# Nanobody design against a NusA-like transcription termination factor

The target is the NusA-like transcription termination signal-binding factor from a Candidatus Woesearchaeota archaeon.

Target sequence: MVIKLNADTIFQMRLFRDITYVSCTDCFQVNNTLIFVTKKGDVGKAIGPQGRNIKTLRDKTNKNIKILEQSADCCSLIKNYLFPIKPKNCELVDQDGRQTAQIEFNSSRERRYLLDNQQRGLKELKEIVARYYSAVKDIRIL

Starting nanobody, numbered sequentially along the chain: DVQLVESGGGLVQPGGSLRLSCAASESSFSKYVMAWYRQGPGEQRELVAVIDTKGEAYYADSVKGRFTISRDNAKNMVYLLMSNLRPEDTAVYYCNRYNGKPWGQGTQVTVSS

All structures and binding outcomes here are computed, and none has been measured.

## Y59W and Y98M

The first mutant combines Y59W in CDR2 with Y98M in CDR3, and its predicted effect is negative. The model cannot place either it or the starting nanobody reliably on the target, so no contacts explain the drop. The starting sequence remains the baseline.

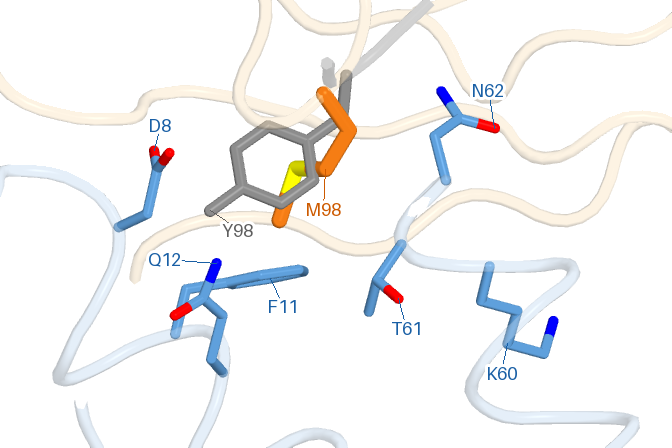
Y98M with target Asp8, Phe11, Gln12, Lys60, Thr61 and Asn62, showing the old side chain in gray, the new in orange and target residues in blue. In every panel, a dashed line is a polar contact in that particular model; only those that persist from model to model count as bonds in the text.

## D52G

D52G, in CDR2, is predicted to be neutral. Removing the acidic side chain leaves the binding mode as uncertain as before, and the mutation is not kept.

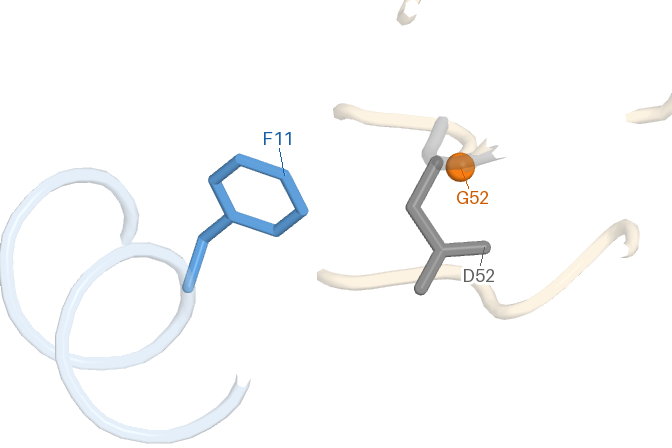
D52G with target Phe11.

## T53I and Y58K

With T53I and Y58K, both in CDR2, computed binding goes down. One adds a branched hydrocarbon and the other trades a ring for a positive charge, but without a trustworthy complex neither can be singled out. The baseline stands.

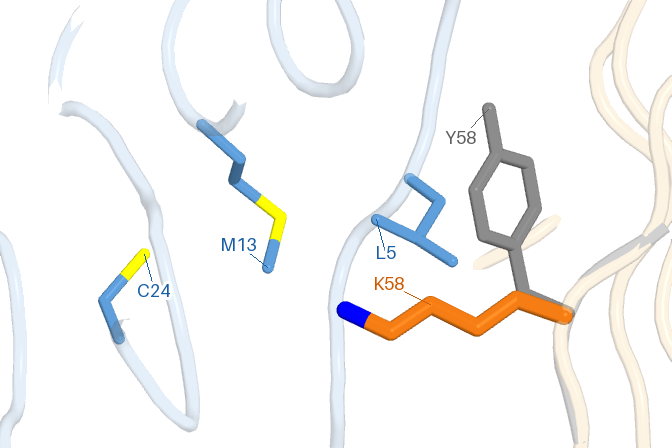
Y58K with target Leu5, Met13 and Cys24, the old binder overlaid on the new pose.

## T53M

T53M is predicted to be beneficial. The model now settles on a binding mode, in which the binder's Met53 lies against target Lys60. Methionine is longer and more flexible than threonine, and may help by reaching the hydrocarbon stretch of the lysine. This mutant becomes the baseline.

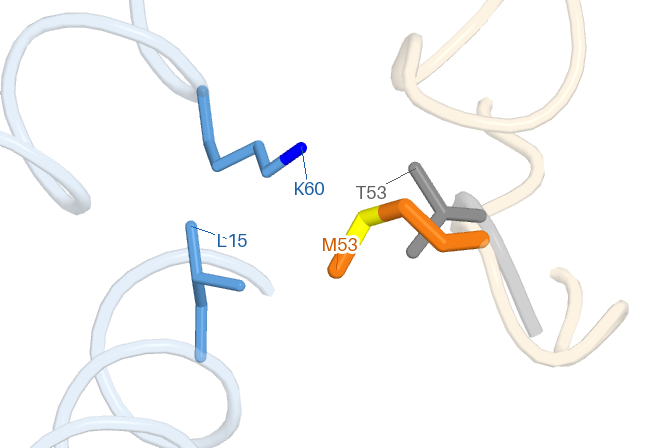
T53M with target Leu15 and Lys60.

## V50L

Predicted affinity is higher with V50L in CDR2. Both valine and leucine rest against target Phe11, a natural partner for an aliphatic side chain, while the binder's Glu56 loses its salt bridge to target Arg14. These contacts do not readily account for the gain. Leu50 is carried forward.

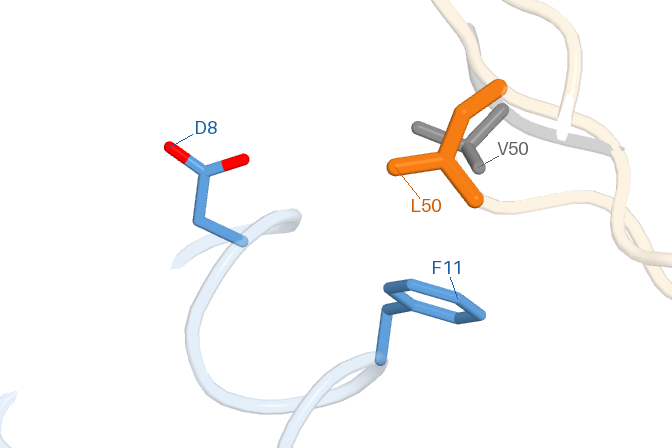
V50L with target Asp8 and Phe11.

## V33Y

V33Y, in CDR1, makes the nanobody far less likely to bind, by the model. The binder's Val33 sits against target Phe11, and with tyrosine there the complex is no longer reliably predicted. The ring is probably too big for the space, so valine stays.

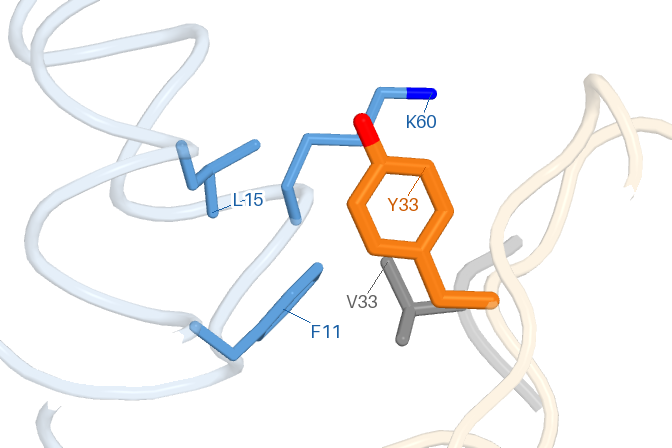
V33Y with target Phe11, Leu15 and Lys60.

## M53Y and Y58V

The predicted effect of pairing M53Y with Y58V is positive. The binder's Tyr53 keeps the contact with target Lys60 and also reaches Leu15. Its Val58 still meets target Ile10 and Phe11, but gives up Arg14 for Ala7. Elsewhere, framework Leu47 gains a contact with target Ala7, and the binder's Glu56 recovers its salt bridge to target Arg14 while coming close to the like-charged Asp18.

Moving the bulk from position 58 to 53 may seat CDR2 better on the target's helical surface, though the credit cannot be divided. Both mutations join the baseline.

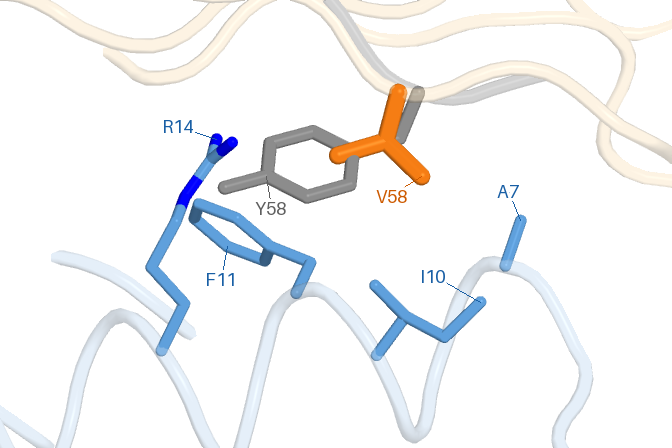
Y58V with target Ala7, Ile10, Phe11 and Arg14.

## Y98F and N99S

The CDR3 pair Y98F and N99S is predicted to be strongly deleterious, and leaves no dependable binding mode. In the baseline, the binder's Tyr98 hydrogen-bonds to target Asp8 and Gln12, lies against Asp8, Phe11 and Thr61, and makes a backbone hydrogen bond to Asn62. The binder's Asn99 hydrogen-bonds to the backbone of target Thr61 and touches Lys63.

Phenylalanine lacks the hydroxyl and serine has less reach than asparagine, so either could break this polar network. Neither is kept.

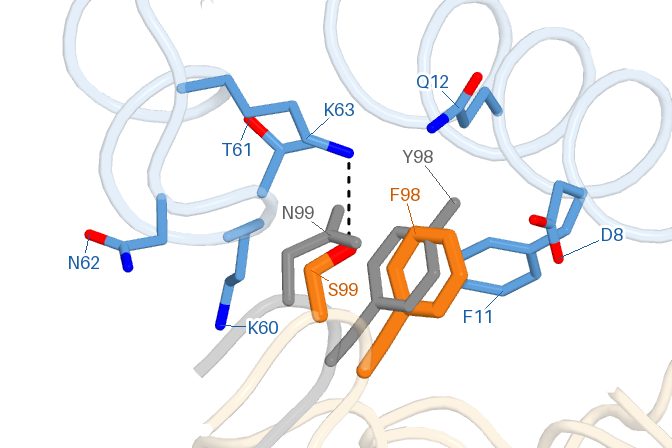
Y98F and N99S with target Asp8, Phe11, Gln12, Lys60, Thr61, Asn62 and Lys63.

## V33I

V33I lowers predicted affinity. Isoleucine keeps the contact with target Phe11 and adds Leu15 and Lys60, but the binder's Val58 loses target Ile10, and its Leu47 shifts from target Ala7 to Asp8. Together with V33Y, this suggests a tight site where even one extra carbon displaces other parts of the interface. Val33 is retained.

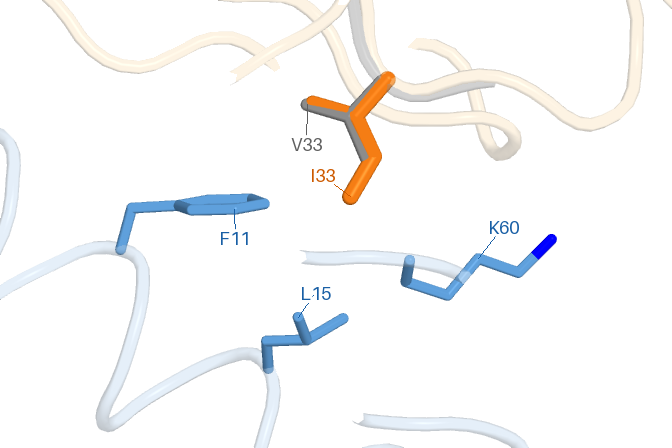
V33I with target Phe11, Leu15 and Lys60.

## Y53S and V58Y

Computed binding falls sharply with Y53S and V58Y, and the nanobody's placement becomes uncertain. Serine is probably too short to replace the binder's Tyr53 against target Leu15 and Lys60, while tyrosine adds bulk where its Val58 meets target Ala7, Ile10 and Phe11. An earlier baseline docked with Tyr58, which casts more suspicion on the serine, but the two are not tested separately. The baseline is unchanged.

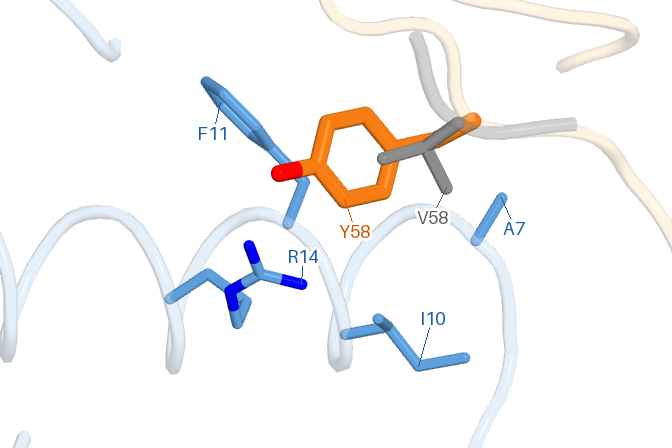
V58Y with target Ala7, Ile10, Phe11 and Arg14.

## G100M

G100M, in CDR3, leaves predicted affinity about the same. Glycine only grazes target Asn62, whereas methionine makes fuller contact with it. A nonpolar side chain may have little to gain from this polar loop residue. Gly100 stays.

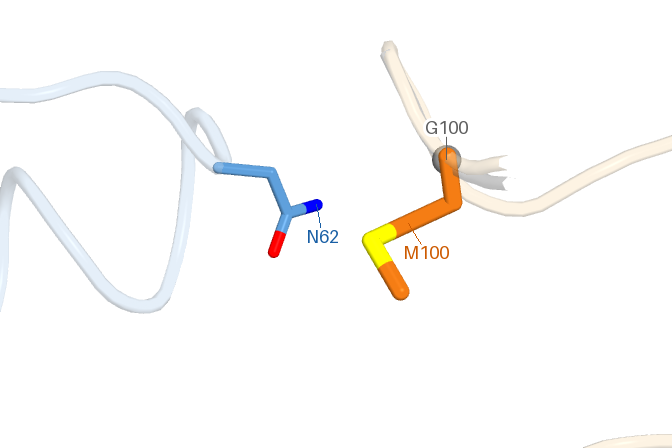
G100M with target Asn62.

## Y59T

Y59T is predicted to be deleterious. Both tyrosine and threonine make only marginal contact with target Ala7, and the one other change is that the binder's Leu47 picks up target Asp8. The contacts do not explain the loss, though the ring might support the nanobody's own structure. The baseline keeps Tyr59.

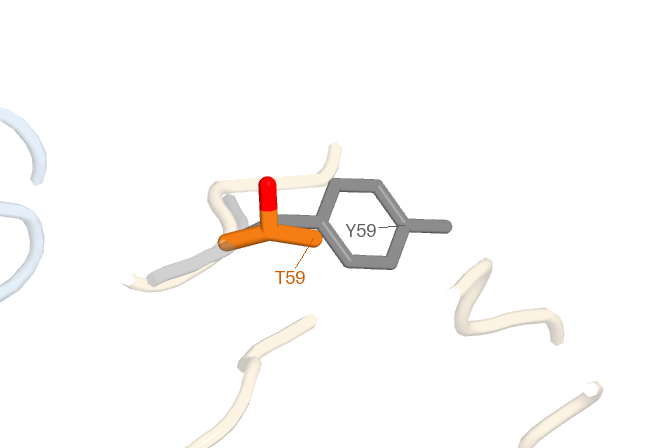
Y59T, with no target residue near enough to be drawn.

## Y59M and Y98F

Y59M together with Y98F has a large negative predicted effect, and the model no longer finds a convincing complex. The binder's Tyr59 only brushes target Ala7, whereas its Tyr98 hydrogen-bonds to target Asp8 and Gln12. Both mutants containing Y98F lose the binding mode, which points to the hydroxyl. However, Y98F is never tested alone, and replacing Tyr59 can itself carry a cost. Both tyrosines remain.

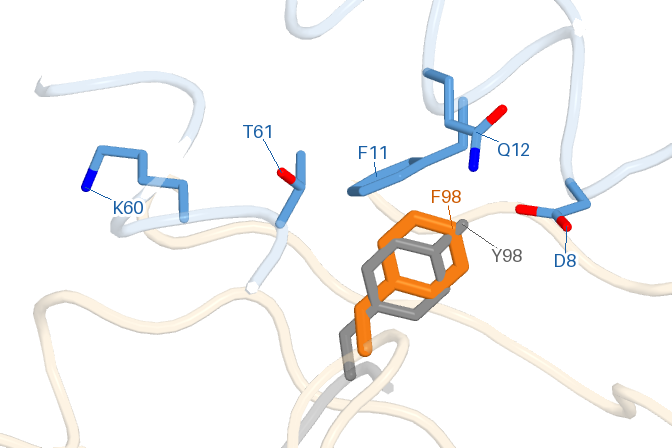
Y98F with target Asp8, Phe11, Gln12, Lys60 and Thr61.

## E56M

With E56M in CDR2, the nanobody is less likely to bind, by the model. The binder's Glu56 forms a salt bridge with target Arg14 but also sits near the negative Asp18. Methionine removes both the attraction and the repulsion, and makes no stable target contact of its own. It seems to give up the bridge for too little in return, and is not adopted.

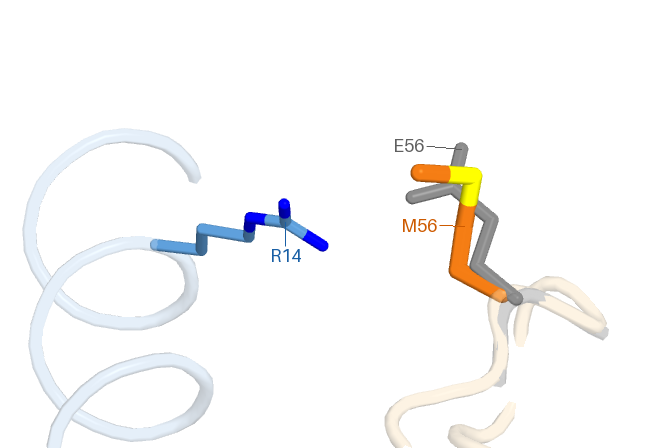
E56M with target Arg14.

## L50V and D52S

Computed binding goes up with L50V and D52S, the first of which restores the starting valine. Both binder positions stay against target Phe11, but Ser52 lacks the salt bridge that Asp52 made to target Arg14.

Several other contacts shift. The binder's Val33 gains target Lys60, and its Leu47 gains target Asp8. Its Tyr53 loses target Leu15, its Tyr98 loses target Thr61, and its Glu56 also loses the bridge to target Arg14.

The contacts offer no clear reason for the gain. Leucine was preferred at position 50 earlier, so the serine or the changed surroundings may be responsible. Both mutations enter the baseline.

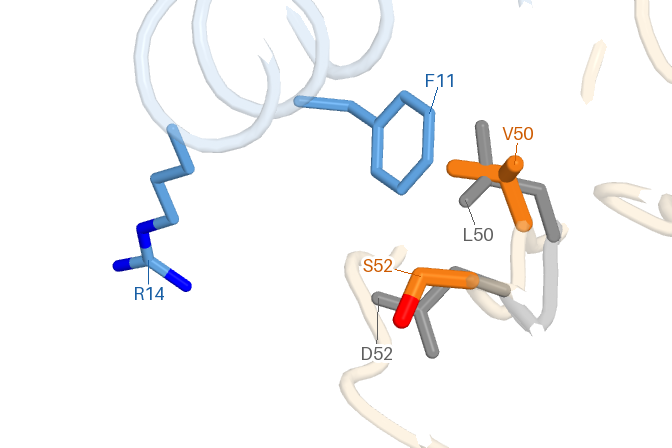
D52S and L50V with target Phe11 and Arg14.

## E56W

E56W is predicted to be beneficial. In this baseline the binder's Glu56 has no salt bridge, only its unfavorable closeness to target Asp18. Tryptophan lies across target Phe11, Arg14, Leu15 and Asp18, and hydrogen-bonds to Asp18.

The broad indole ring can cover nonpolar surface and the arginine side chain, while its NH can donate a hydrogen bond to a carboxylate. That probably explains why it helps where methionine did not, although methionine was tested while the salt bridge was still there to lose. Trp56 is kept.

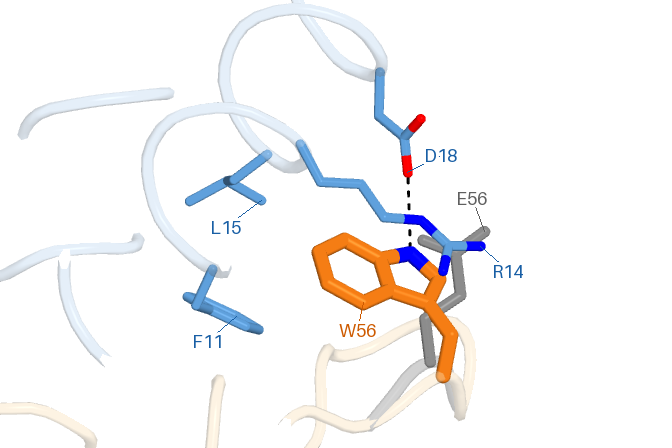
E56W with target Phe11, Arg14, Leu15 and Asp18.

## Final design

The best design is the E56W mutant, which differs from the start by D52S, T53Y, E56W and Y58V. Its predicted binding is far better than the starting nanobody's, and its interface is modelled with confidence.

Final sequence: DVQLVESGGGLVQPGGSLRLSCAASESSFSKYVMAWYRQGPGEQRELVAVISYKGWAVYADSVKGRFTISRDNAKNMVYLLMSNLRPEDTAVYYCNRYNGKPWGQGTQVTVSS

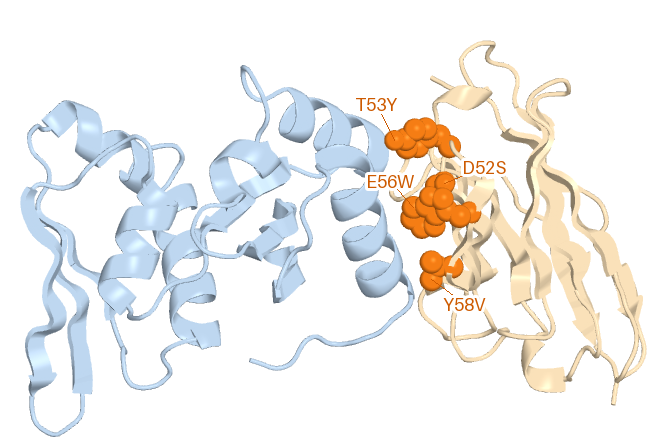
The final complex, with the target in pale blue, the binder in pale orange and side chains that differ from the start as orange spheres.

## What the predictions favor

The interface centers on the target's helical Phe11, which is surrounded by the binder's Val33, Val50, Ser52, Trp56, Val58 and Tyr98. The predictions favor compact side chains at binder positions 33, 50, 52 and 58, although only position 33 shows this through single mutations, and leucine is also workable at 50. The binder's Val58 and Leu47 cover target Ala7 and its neighbors.

Large side chains are favored at two CDR2 positions. Position 53 suits methionine or tyrosine, long enough to lie along target Lys60. Position 56 suits tryptophan, which spans target Phe11, Arg14, Leu15 and Asp18 and needs no salt bridge.

CDR3 supplies most of the hydrogen bonds. Its Tyr98 engages target Asp8, Gln12 and Asn62, its Asn99 the backbone of target Thr61, and its Arg97 target Asn62 and the backbone of Asp59. In CDR1, Lys31 adds a backbone hydrogen bond to target Lys60. The predictions favor keeping Tyr98 and Asn99, while Arg97 and Lys31 are untested.

In the binder, the predictions argue against enlarging Val33, replacing Tyr59, removing the Tyr98 hydroxyl, putting a short side chain at 53, or using methionine at 56. At that last position, they also disfavor a negative charge left near target Asp18 with no salt bridge to offset it.